Q: What surface of this transcriptional regulator does the nanobody cover?

Target sequence: MKNDVPNRREAAGLSQGELAEEVGVTRQTINAIERERYDPSLELAFELADHFDCRIEDLFEPELDGNGSEP

Starting nanobody sequence: QWQLVESGGGLVQAGGSLRLSCTASGFDFDEEYMGWYRQTAGNEREWVAFITDLGLKLYADSVKGRFTISRDNAKNTVYLQMNSLKPEDTAVYYCAAVFRNRIGGRRTNYTYWGQGTPVTVSS

A: It covers a hydrophobic helical patch formed by target Leu42, Phe46 and Ile56, along with acidic side chains such as Glu57 and loop residues including Met1, Pro40, Phe60 and Pro62. Numbering is sequential along each chain. The structures here are modeled, so every effect on binding is a prediction, not a measurement.

Q: What does L58F do in the binder's CDR2?

A: It ranks lower than the start. Leu58 rests against target Met1, Pro40 and Leu42. A rigid ring may fit poorly there, though the variant has no reliable pose to show it.

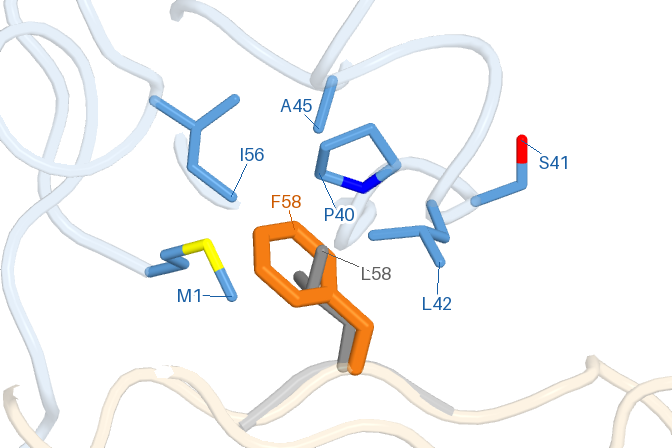
L58F, with the old side chain in gray, the new in orange, and target residues including Met1, Pro40 and Leu42 in blue. In every panel, a dashed line is a polar contact in that particular model; only those that persist from model to model count as bonds in the text.

Q: How about F50R, G55L and L56Y together in CDR2?

A: This variant is far inferior by the score. Originally, Phe50 lies against target Leu42, Phe46 and Ile56, Gly55 grazes Pro62, and Leu56 meets Met1, Ile56, Phe60 and Pro62. Burying a charge or crowding this patch could be costly, but the new pose is uncertain and no mutation can be singled out.

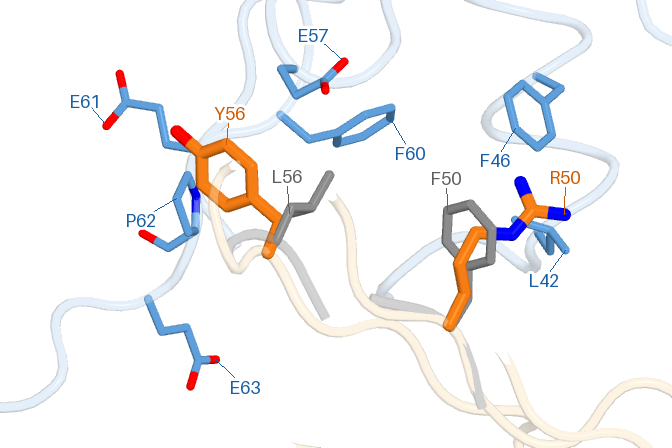
L56Y and F50R, overlaid on the earlier pose, near target Leu42, Phe46, Phe60 and Pro62.

Q: And N109D, in CDR3?

A: The ranking hardly moves. Asn109 only brushes target Phe46 and aspartate makes no lasting contact, so there seems little to lose.

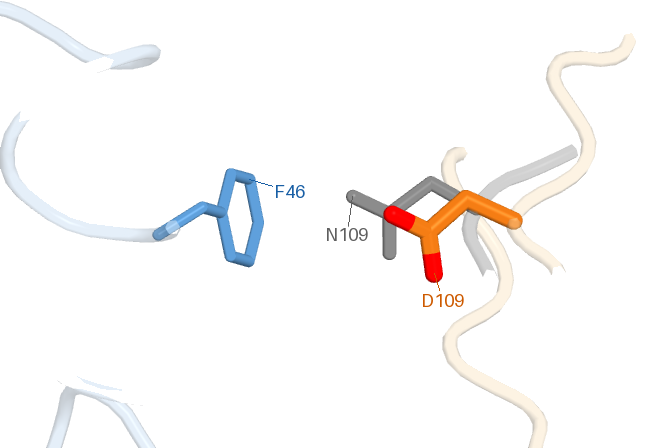
N109D beside target Phe46.

Q: What about N109M?

A: It also ranks level with the start. Methionine settles against target Leu42 and Phe46, but the added hydrophobic contact brings no evident benefit, and Asn109 stays.

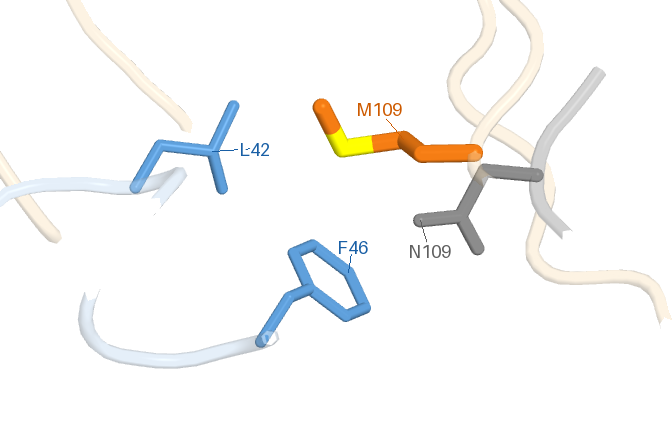
N109M with target Leu42 and Phe46.

Q: How does R100D fare in the same loop?

A: Affinity is expected to stay about the same. Arg100 leans on target Phe46, while aspartate loses that contact, suggesting it is dispensable.

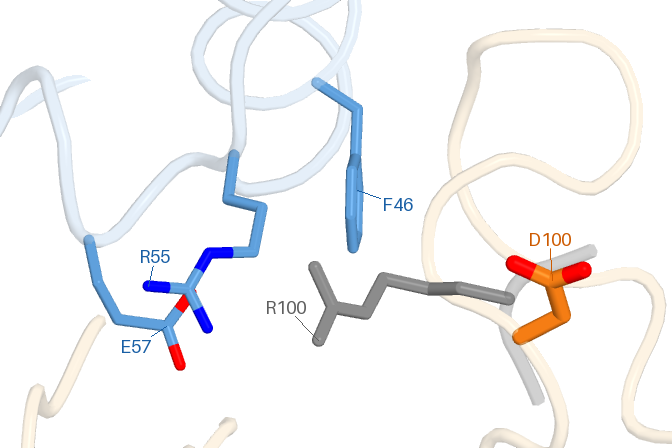
R100D near target Phe46, Arg55 and Glu57.

Q: What happens with D53T and L56D in CDR2, plus N109R?

A: The combination ranks lower, leaving the start as the best design so far. It removes binder Asp53's like charge near target Glu57, but also puts charges in place of hydrophobic Leu56 and of Asn109 beside target Phe46. Losing the leucine is a plausible cause, though the mutations are not separated and the pose is unresolved.

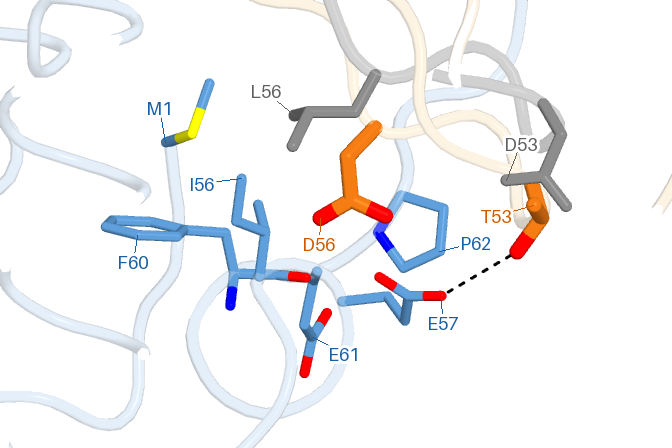
L56D and D53T with target Met1, Ile56, Glu57 and Phe60.

Q: And L54H and G55Y in CDR2, with V98I in CDR3?

A: This variant is superior by the score, and all three mutations carry forward. Leu54 lay against target Glu57, whereas His54 only skims Glu57 and Pro62. Tyr55 grazes target Pro62, as glycine did, and Ile98 just reaches target Leu42, where valine had no stable contact. Binder Arg107 also gains a salt bridge to target Asp53. This variant alone cannot show which change matters.

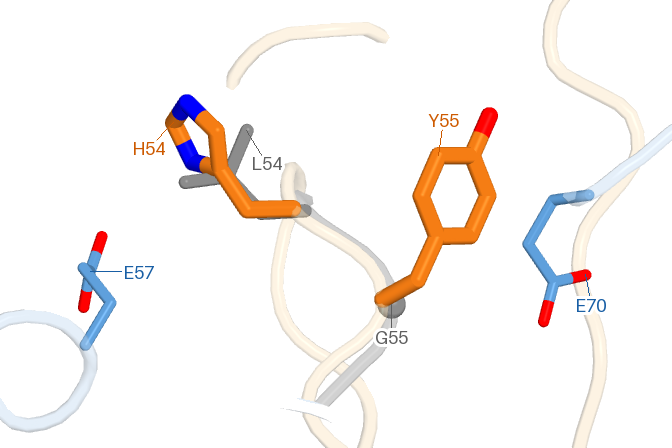
L54H and G55Y with target Glu57 and Glu70.

Q: From there, what do H54I, L56I and L58Y do?

A: They are expected to reduce affinity sharply, and no dependable pose emerges. His54 makes only light contact, but Leu56 and Leu58 together cover a nonpolar stretch including target Met1, Leu42 and Phe60. Different branching at 56 or a large, polar-tipped ring at 58 may spoil that fit.

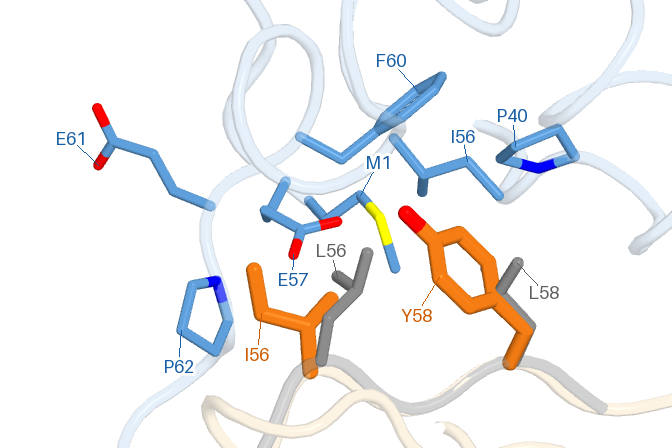
L58Y and L56I, overlaid on the earlier pose, near target Met1, Pro40, Ile56 and Phe60.

Q: What about H54L alone?

A: It ranks about equal to the best design so far. Leucine regains its contact with target Glu57, while binder Lys57 loses a salt bridge to target Asp65. His54 stays, though the earlier gain probably owes more to G55Y, V98I or both.

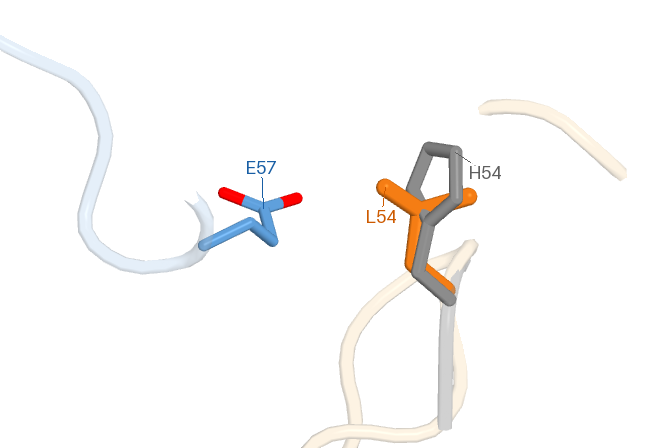
H54L beside target Glu57.

Q: How does N101K in CDR3 compare?

A: It ranks higher and is kept. Neither side chain holds a contact with the target, and binder Arg107 loses its interactions with target Asp50 and Asp53, so the contacts do not explain the gain. Extra positive charge may suit this acidic target.

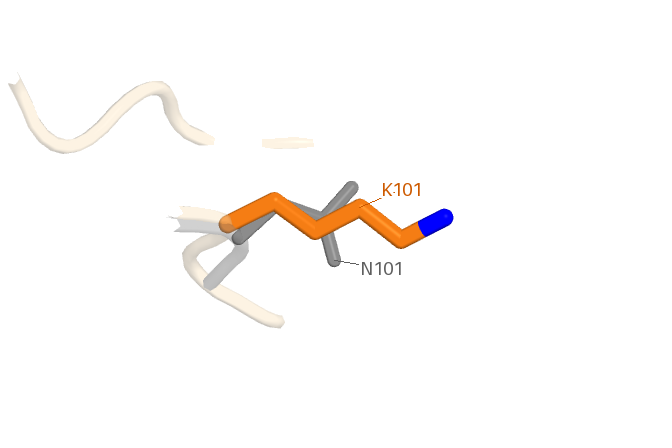
N101K, with no target residue close enough to draw.

Q: And D53R in the binder's CDR2?

A: This mutation is expected to enhance affinity, and it joins the best design so far. Binder Asp53 sat near target Glu57, negative beside negative. Arginine finds no steady partner, so relief of repulsion is the likely explanation.

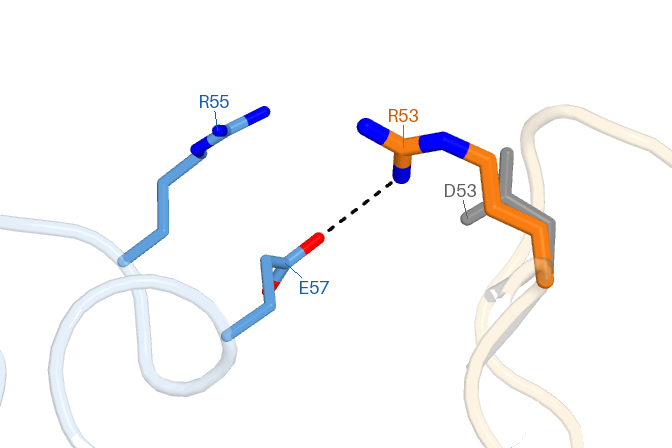
D53R near target Arg55 and Glu57.

Q: What does R107I do in CDR3?

A: By the score, little changes. In the best design so far, Arg107 again forms a salt bridge with target Asp53. Isoleucine rests against target Asp50 instead, apparently an even trade.

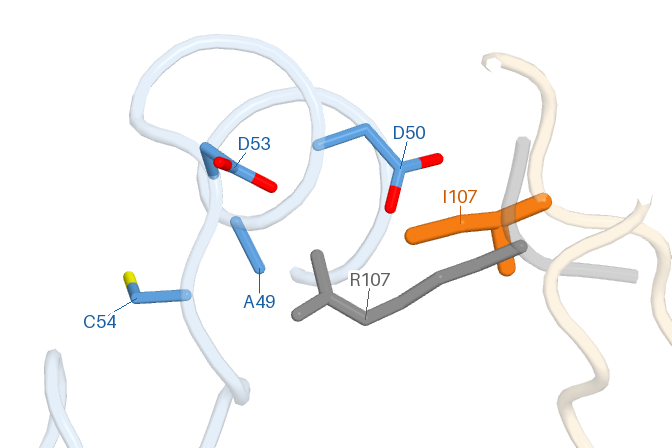
R107I with target Ala49, Asp50, Asp53 and Cys54.

Q: And R107S?

A: The rank is again similar. Serine replaces the salt bridge with a hydrogen bond to target Asp50, and binder Tyr55 gains contact with target Glu70. Arg107 stays, although the position seems to accept quite different chemistries.

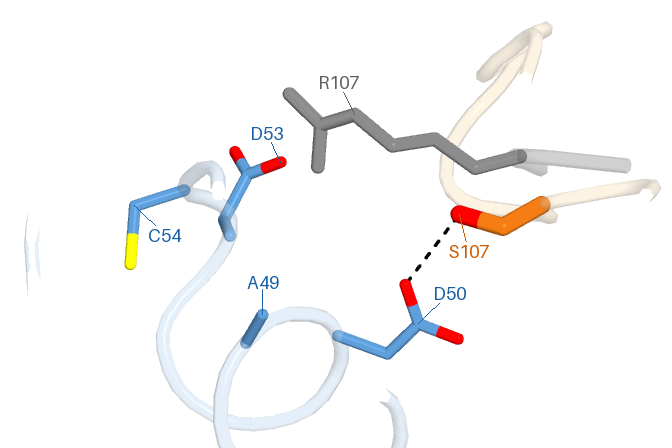
R107S with target Ala49, Asp50, Asp53 and Cys54.

Q: What comes of N109F?

A: It ranks far lower. Phenylalanine presses against target Phe46, which asparagine only brushed, and that contact alone does not explain the drop. Since aspartate and flexible methionine are tolerated in the starting design, the ring's rigid bulk may be the problem.

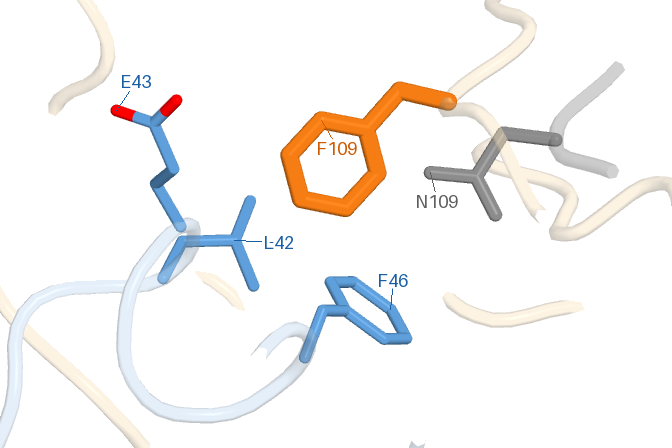
N109F near target Leu42, Glu43 and Phe46.

Q: How about R53K in CDR2?

A: Predicted affinity is essentially unchanged, and Arg53 remains. Neither residue engages the target steadily, which fits the idea that removing the binder's aspartate matters more than which basic residue replaces it.

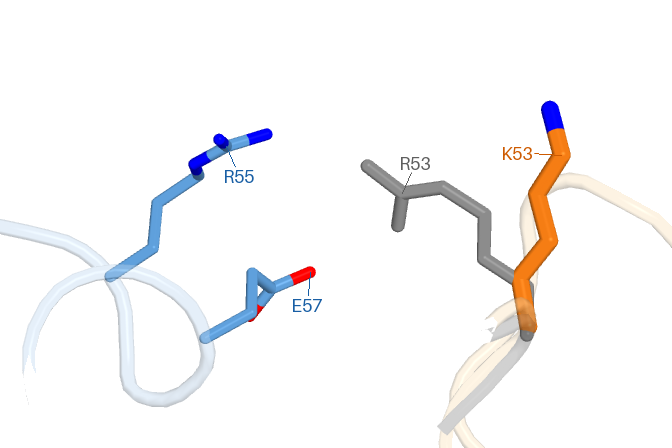
R53K near target Arg55 and Glu57.

Q: What does K57W do in that loop?

A: The variant is markedly inferior by the score. Lys57 at this stage only grazes target Met1. Tryptophan lies against target Glu63, Leu64 and Pro71, while the binder's framework Lys64 loses its hydrogen bond to the backbone of target Asp39. The new contacts may come at the expense of the fit elsewhere.

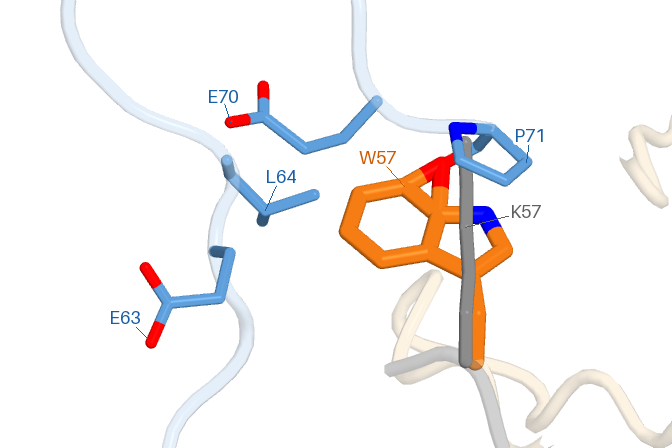
K57W with target Glu63, Leu64, Glu70 and Pro71.

Q: And R102Q in CDR3?

A: It ranks about the same and is not adopted. Arg102 forms a salt bridge with target Asp53, whereas glutamine has no lasting contact. Surface salt bridges compete with water, which may be why this one counts for little.

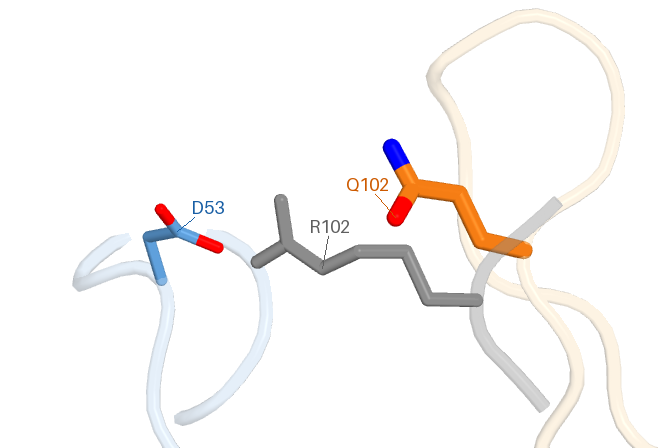
R102Q beside target Asp53.

Q: What about Y33I in CDR1?

A: A large reduction in affinity is expected. Tyr33 lies against target Phe46 and Glu57 and hydrogen-bonds to the latter. Isoleucine touches target Phe46 and Ile56 but cannot make that bond, and binder Phe50 loses contact with those same residues. Binder Glu31 gains contact with target Arg55, and Thr52 with target Ile56 and, by a hydrogen bond, Glu57, apparently without compensating. Tyrosine may both grip the target and support Phe50.

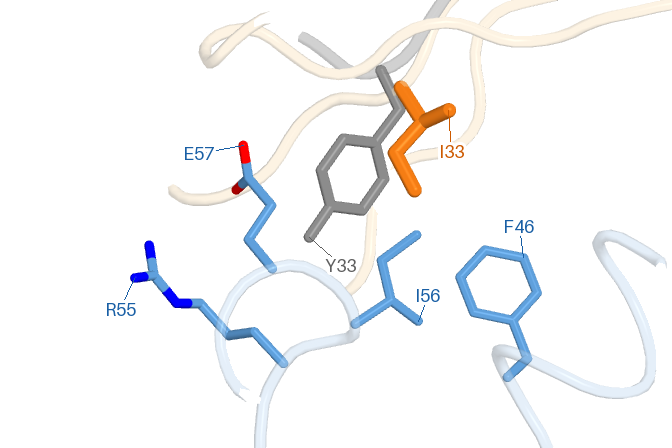
Y33I with target Phe46, Arg55, Ile56 and Glu57.

Q: How does L56V fare in CDR2?

A: It ranks lower. Valine keeps target Phe60 and Pro62 and, like binder His54, now rests on target Glu57, but it gives up Met1 and Ile56. The shorter side chain probably cannot reach as far into the hydrophobic patch.

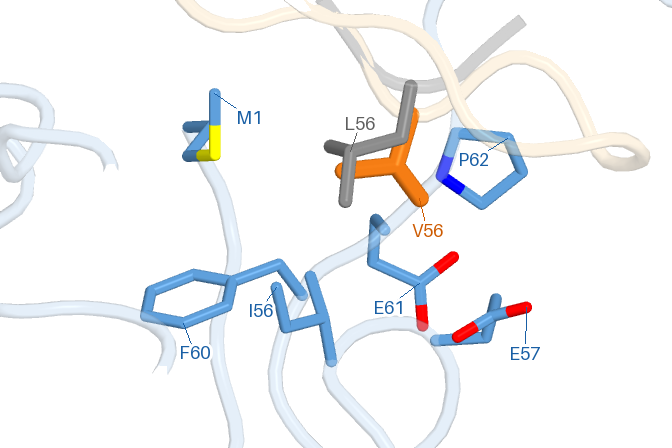
L56V with target Met1, Ile56, Glu57, Phe60 and Pro62.

Q: Which design is best overall?

A: The one carrying D53R, L54H, G55Y, V98I and N101K. It ranks far higher than the start, and its interface is predicted with confidence.

Final sequence: QWQLVESGGGLVQAGGSLRLSCTASGFDFDEEYMGWYRQTAGNEREWVAFITRHYLKLYADSVKGRFTISRDNAKNTVYLQMNSLKPEDTAVYYCAAIFRKRIGGRRTNYTYWGQGTPVTVSS

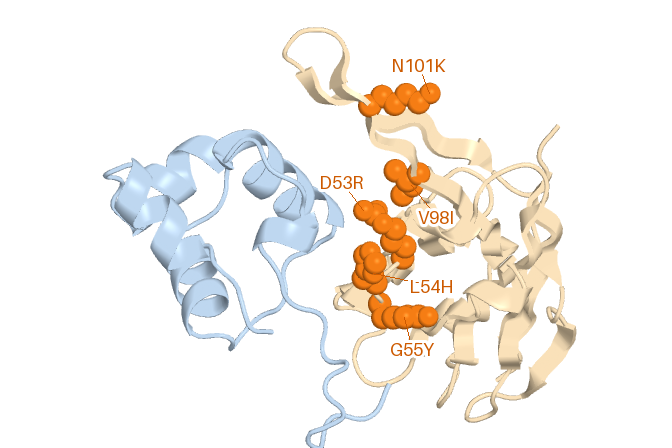
The whole final complex, with the target in pale blue, the binder in pale orange and side chains that differ from the start as orange spheres.

Q: What does this target want from a binder?

A: The predictions favor tyrosine at binder position 33, with a ring for target Phe46 and a hydroxyl for Glu57, and leucines at 56 and 58 for the nonpolar surface around target Met1. Binder Phe50 appears to belong to this core too, though it is only changed alongside other residues. Framework Trp47, Asp61 and Lys64 contact the target from Tyr38 to Leu42, but are untested.

Around that core, the predictions favor a basic residue over aspartate at binder position 53, lysine at 101, and Tyr55 with Ile98, whose separate contributions are unknown. The binder's arginines at 100, 102 and 107 each appear replaceable. They disfavor shortening Leu56 or placing aromatic rings at 57, 58 or 109, even where a ring adds contact in the model.